Mutating a minibinder against a bacterial ribonuclease P protein

The starting design was a 64-residue minibinder, rich in acidic residues, with no well-defined position on its target, the protein component of bacterial ribonuclease P. Every structure and binding outcome here was computed, not measured.

Target sequence: MKLSRLRGRKICDRVQHKGAVWKGATFVIRWLPGPPHHPAADPQERAVYAGTLASSKLHKSAVKRNRMRRRCREALRTELRLLQDISTMQLLLFPRSRSLTCDFADIQADVRRFLSVVSHGSKK

Starting binder sequence: QLSPSEYSMALFLAADEILDERNGPSDVLDEDSPEFQAVLAALKAAGPEAVEDYDFDFDDEEEQ

In silico complex, binder last:
Amino acid sequence: MKLSRLRGRKICDRVQHKGAVWKGATFVIRWLPGPPHHPAADPQERAVYAGTLASSKLHKSAVKRNRMRRRCREALRTELRLLQDISTMQLLLFPRSRSLTCDFADIQADVRRFLSVVSHGSKK
Amino acid sequence: QLSPSEYSMALFLAADEILDERNGPSDVLDEDSPEFQAVLAALKAAGPEAVEDYDFDFDDEEEQ
């Protein structure tokens, strides 16, 4: 499954206001089914459109915030590569502080748990 | 200054953090619960200063 960037503040605002919530040990996600309403979105391509956001409240150091965002995005990428059955969706991912120092496998496990929920929810 | 959508994101995250402090860490979030909504309302009533620490970087730009 391809991982693409979720782009644009208006698109992210829609996911924040209308998206379903999922919380794990290492991050929180808000997500919506379907592609973003954006000219760059290819309607023939199935992809997960993801934005990763961290605030100064999560950590004062921008380097550490960027590390948490990168670790979570890479966990998404590695788990999505293993799957073909995930429907196109949009998501915002908010790292939790544990994502800074936990084993990368713990973040991957959270991604698997989230994707399991989305697969069952997408049947409805 | 936070945009309206960043403010909404900040309120959401702050409310969840307050509940984790009150009830202990949790891997469950029900934004529709009365407790979550009460904390969210209290944060809104406190004004934007309550979440002024939130400064979001969006992933709009590729690093190359």
């Amino acid at each position: 499954m391809k991982l693409s960037r979720l782009r644009g503040r208006k698109i992210c605002d829609r996911v924040q206001h209308k998206g379903a919530v999922w919380k794990g040990a290492t991050f929180v996600i808000r997500w919506l089914p379907g592609p973003p309403h954006h000219p760059a979105a290819d309607p023939q391509e199935r992809a997960v459109y993801a934005g990763t956001l961290a605030s100064s409240k999560l950590h004062k150091s921008a380097v550490k915030r960027n590390r948490m965002r990168r670790r979570c995005r890479e966990a998404l990428r590695t788990e999505l590569r293993l799957l073909q059955d995930i429907s196109t969706m949009q998501l915002l991912l908010f790292p939790r502080s544990r994502s800074l120092t936990c084993d990368f496998a713990d973040i991957q496990a959270d991604v698997r748990r989230f994707l399991s929920v989305v697969s069952h929810g997408s049947k409805k | 200054q936070l945009s309206p959508s960043e403010y909404s994101m900040a309120l959401f995250l702050a409310a969840d953090e307050i509940l984790d402090e009150r009830n202990g860490p949790s891997d469950v979030l029900d934004e529709d619960s009365p407790e979550f909504q009460a904390v969210l309302a209290a944060l809104k009533a406190a004004g934007p200063e309550a979440v002024e620490d939130y400064d979001f970087d969006f992933d709009d730009e590729e690093e190359q």

Each design was compared with the best so far, called the reference. Mutations always refer to the binder.

The first design carried D16L, in the binder's first helix, where D16 had no assignable partner. Predicted affinity stayed about the same. The leucine variant also lacked a reliable pose, so it said little about this position.

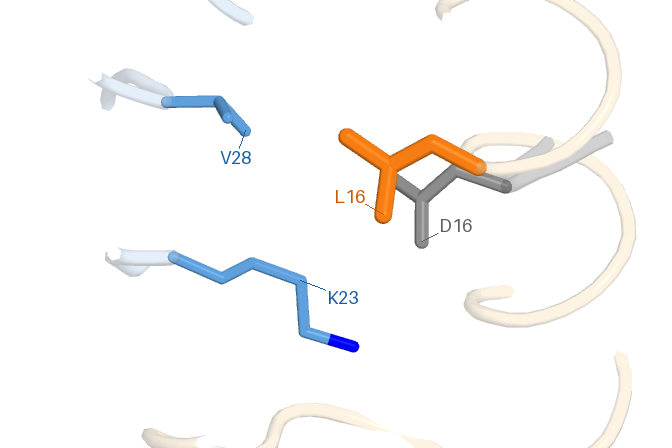
D16L near target K23 and V28, with the old side chain gray, the new one orange and target residues blue. Here and below, any dashes link polar atoms that lie close in one sampled model; the text counts only contacts that most of the models share.

Y54F removed a hydroxyl from a binder loop residue, likewise without known contacts. The variant was predicted to perform on par with the reference. F54 rested against target S55, to no evident benefit.

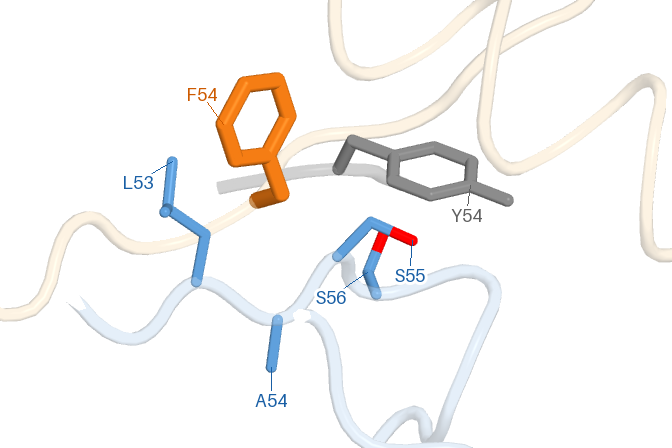
Y54F with target L53, A54, S55 and S56, the old binder overlaid on the new pose.

The next design combined L13R in the first helix, Y54F in the loop and D60N in the third helix, none of them at a position with established contacts. It was expected to bind less strongly. With no dependable pose, the loss could not be traced to one mutation.

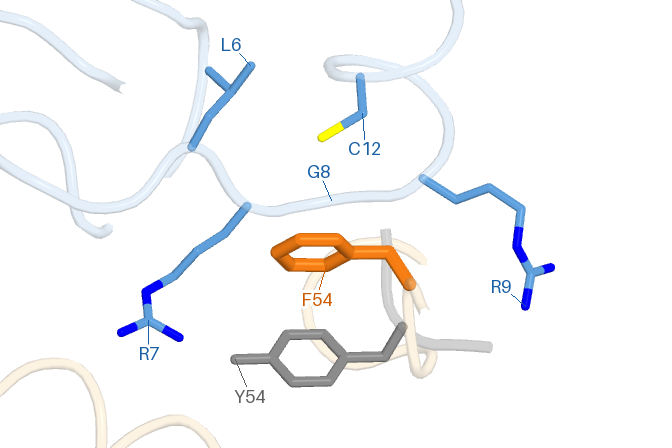
Y54F with target residues L6 to R9 and C12, the old binder overlaid on the new pose.

S5L replaced a small polar residue early in the first helix, with no defined partner. The modelled hold was firmer, and this became the reference. L5 lay against C12, D13 and Q16 on a target helix, probably supplying a nonpolar anchor that serine could not.

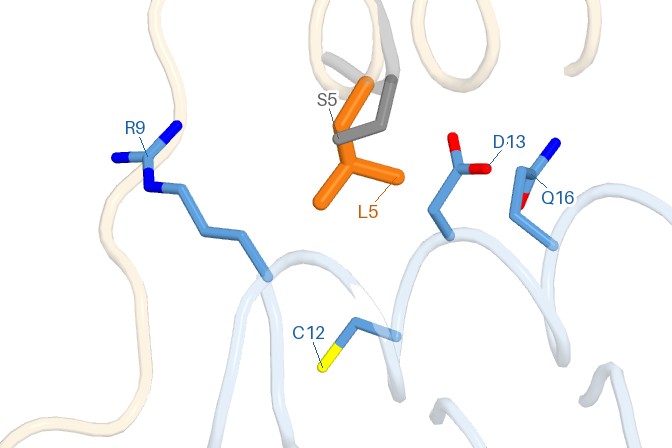
S5L with target R9, C12, D13 and Q16.

D55K reversed the charge of a loop residue whose backbone hydrogen-bonded to target S56. It appeared to boost predicted binding and was carried forward. K55 made the same backbone bonds, so the contacts did not explain the gain.

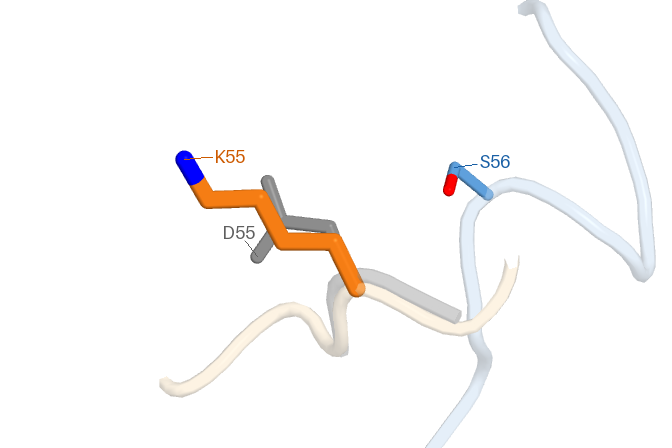
D55K with target S56.

L29E put an acid in place of a loop leucine that lay on target V21 and K23. Predicted affinity fell sharply, and the binder no longer had a clear pose. A carboxylate was probably a poor cover for valine and the carbon stem of lysine.

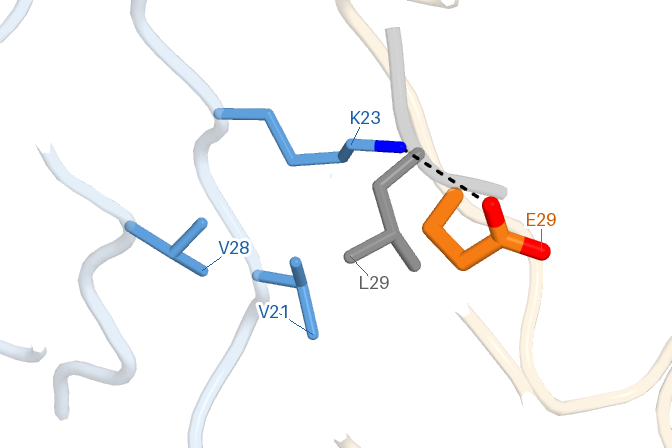
L29E with target V21, K23 and V28.

D16W replaced an aspartate that by then touched target K23 and formed a salt bridge with it. The variant was predicted to perform far worse than the reference. W16 still touched K23 but could not pair with its charge, and binder S26 and D27 lost contacts with target R96, G24 and A25. The charge pair likely mattered once the binder was docked, which it had not been for D16L.

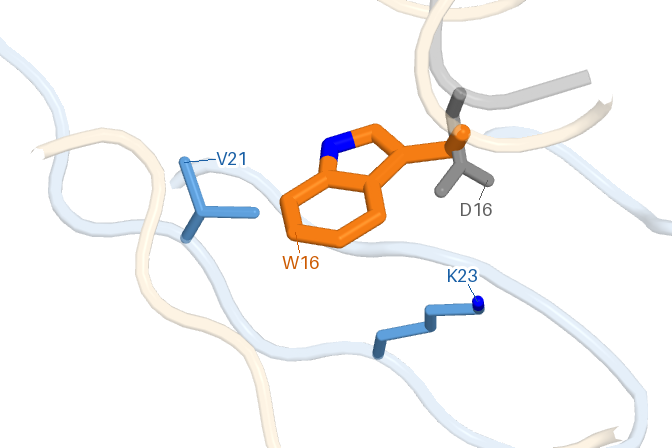
D16W with target V21 and K23.

L13K, L29Y and D53E came together. Binder L13 had touched target F94, and L29 had covered V21 and K23, while D53 had backbone bonds to target S56 and K57 and a salt bridge to K57. The design was expected to bind much less strongly. K13 still met F94, but Y29 only grazed V21 and R30, and E53 lacked the salt bridge. The pose shifted, taking binder L5 off target C12 and Q16. Losing nonpolar packing may have hurt, though no mutation could be singled out.

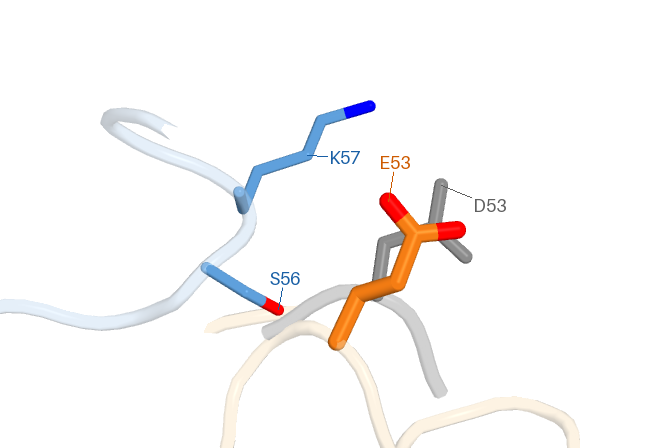
D53E with target S56 and K57.

F56Y added a hydroxyl to a loop phenylalanine nestled against target L53, A54, S55 and F94. The modelled hold was far looser, and no trustworthy pose remained. This largely nonpolar site may have had neither room nor a partner for the hydroxyl.

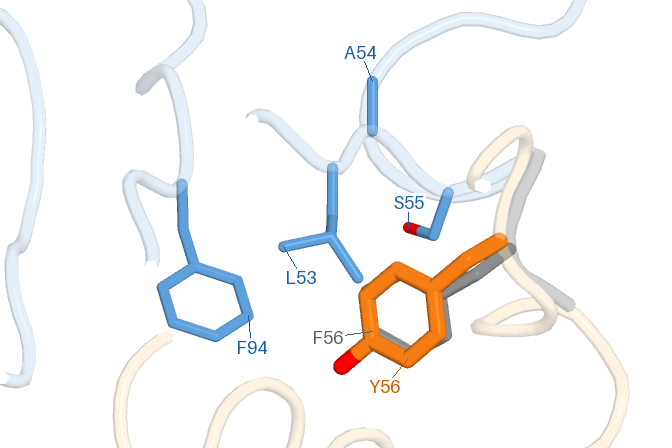
F56Y with target L53, A54, S55 and F94.

L29M returned to the leucine over target V21 and K23. It appeared to compromise predicted binding. M29 kept both contacts and reached target V28, so the contacts offered no clear cause. Leucine's compact, branched shape perhaps fitted better.

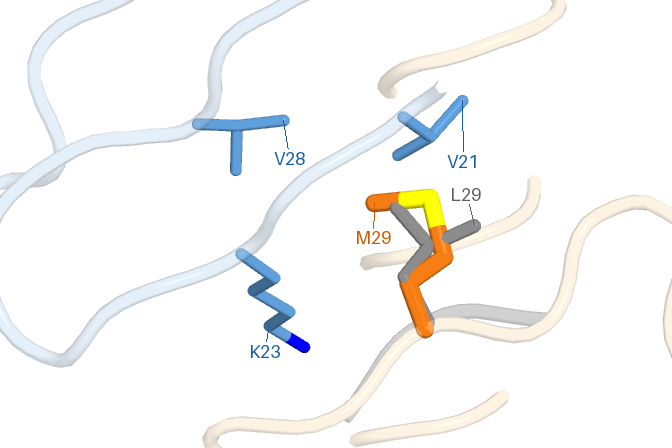
L29M with target V21, K23 and V28.

E31S shortened a loop glutamate that leaned on target V21 and formed a salt bridge with R30. It lowered predicted affinity. Serine hardly reached V21 and could not make the bridge, and both losses may have contributed.

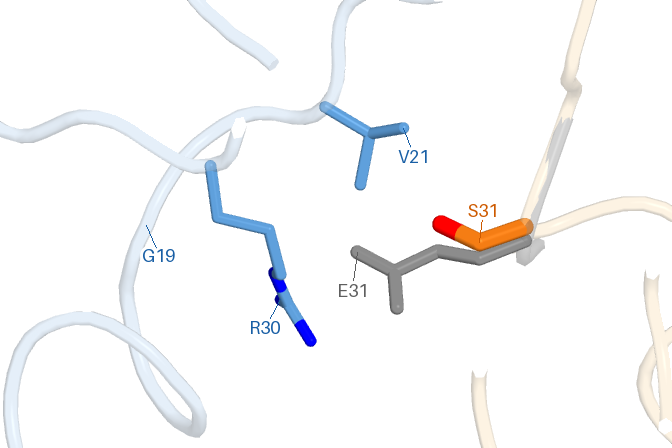
E31S with target G19, V21 and R30.

D20E, F56V and D57E were made together. In the first helix, D20 had paired with target K23 and R96. F56 had met target L53, A54, S55 and F94, and D57 had a backbone bond to A54 and a salt bridge to R65. The variant was predicted to outperform the reference and replaced it.

Both glutamates kept those interactions, while V56 touched only L53 and A54. Binder F12 now reached target F94, M9 reached L92, and S8 hydrogen-bonded to Q16, although some contacts lapsed, including the salt bridge from binder D53 to target K57. The smaller valine may have let the helix settle closer, but no mutation was tested alone.

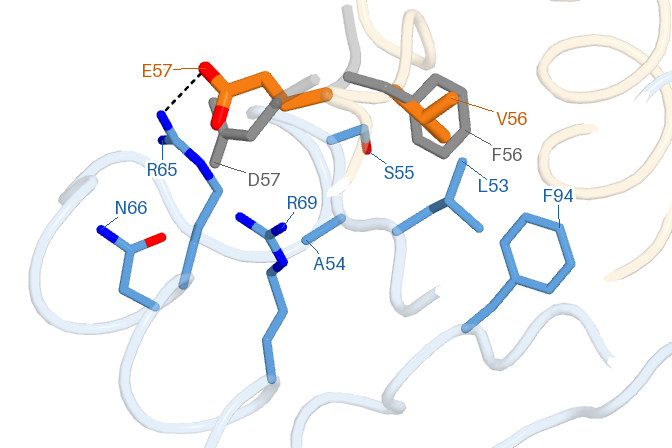
D57E and F56V with target L53, A54, S55, R65, N66, R69 and F94.

D53Y changed a loop residue that now had only backbone bonds to target S56 and K57. The design was expected to bind about as strongly as the reference. Y53 kept those bonds, and binder E17 gained a salt bridge to K57, but the ring itself found no packing partner.

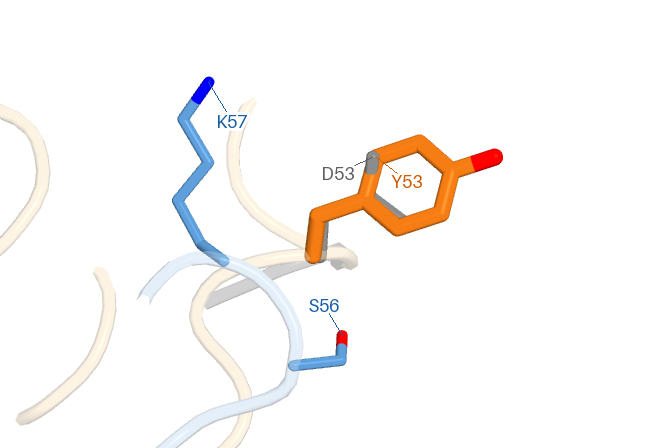
D53Y with target S56 and K57.

D27E lengthened a loop acid that lay on target G24 and A25 and paired with R96. The modelled hold was neither firmer nor looser. E27 kept the packing without the salt bridge, suggesting that this bridge was dispensable.

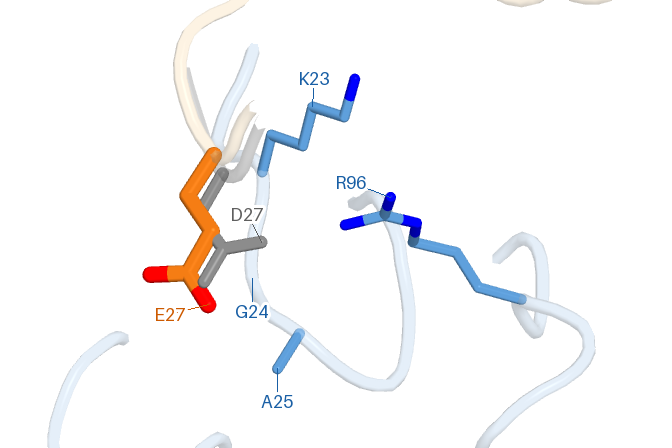
D27E with target K23, G24, A25 and R96.

D53I put a branched nonpolar residue at the position whose backbone bonded to target S56 and K57. It appeared to improve predicted binding and became the reference. I53 kept the bonds and also packed against K57. Binder E17 again paired with K57, but since it had done so with tyrosine, the added packing was the likelier reason.

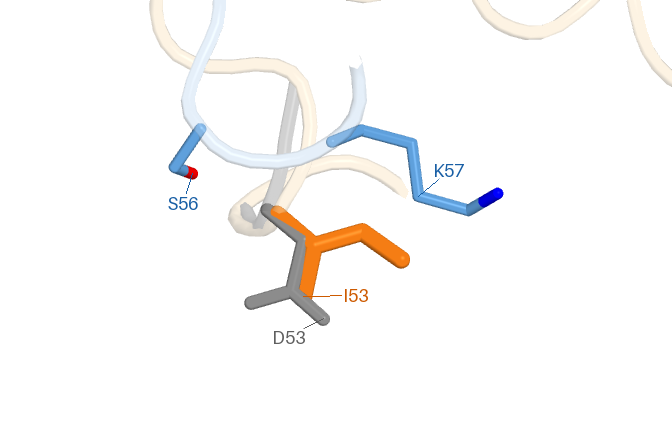
D53I with target S56 and K57.

F58D exchanged a loop phenylalanine resting on target L53 for an acid. Predicted affinity dropped steeply, and the pose became uncertain. Aspartate presumably could not replace the ring's nonpolar contact, however basic the target was overall.

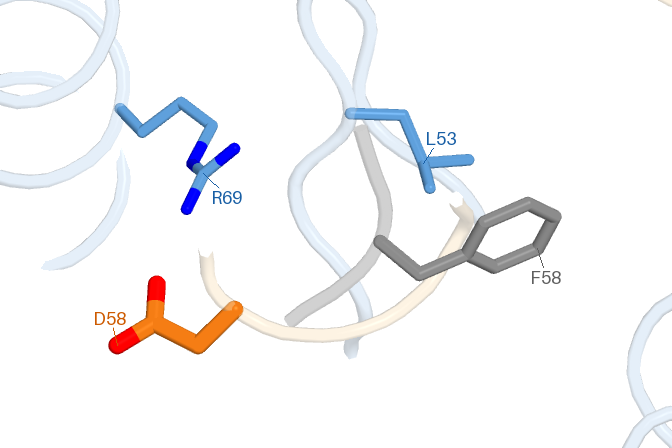
F58D with target L53 and R69, the variant overlaid on the earlier design's pose.

E62K reversed a charge in the third helix, at a residue with no consistent target contact. The variant was predicted to match the reference. K62 only brushed target N66, probably too peripheral to matter.

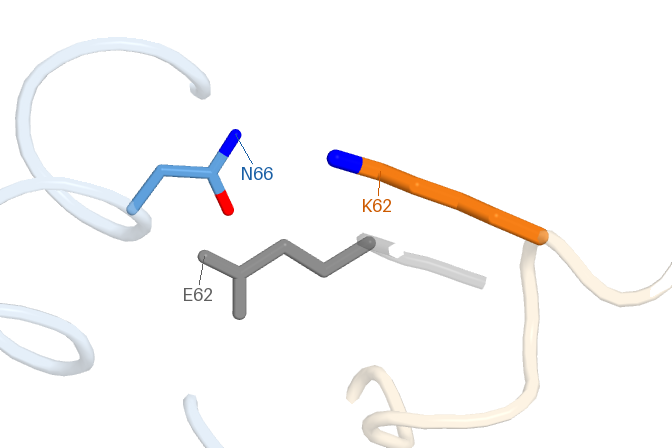
E62K with target N66, the old binder overlaid on the new pose.

E31K reversed the charge of the glutamate that touched target V21 and paired with R30. The design was expected to bind less strongly. K31 touched both but placed a positive charge beside the arginine. Together with E31S, this suggested that the position needed an acid, and length alone was not enough.

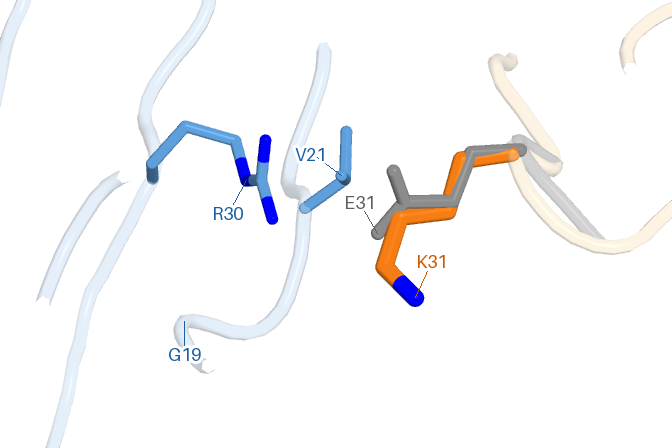
E31K with target G19, V21 and R30.

The best design overall carried S5L, D20E, D53I, D55K, F56V and D57E. It had a confidently modelled interface and was predicted to bind far better than the start.

Final binder sequence: QLSPLEYSMALFLAADEILEERNGPSDVLDEDSPEFQAVLAALKAAGPEAVEIYKVEFDDEEEQ

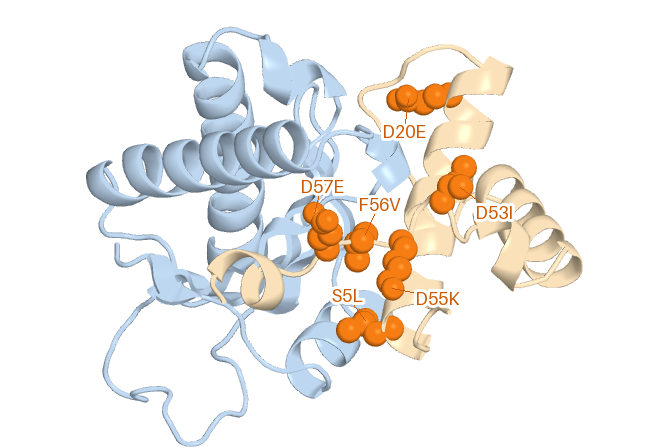
The final complex, with the target pale blue, the binder pale orange and side chains that differ from the start as orange spheres.

The predictions favored a binder that covered this target's nonpolar patches and placed acids at particular basic residues. In the first helix, L5 anchored against target C12, D13 and Q16, while M9, F12 and L13 gathered around target F94, though those three were never mutated alone. In the loops, the models preferred leucine at 29 over target V21 and K23, isoleucine at 53 against target K57, and nonpolar residues at 56 and 58 against target L53. Lysine was preferred to aspartate at 55, for unclear reasons.

The best-supported acids were binder D16 facing target K23 and E31 facing R30. Binder E17 also paired with target K57, E20 with K23 and R96, and E57 with R65, while the backbone at 53 and 57 bonded to the target's A54 to K57 stretch. The predictions argued against acids at 29 or 58, methionine at 29, tyrosine at 56, tryptophan at 16, and serine or lysine at 31. Negative charge seemed useful where it had a specific partner, and costly where it displaced nonpolar packing.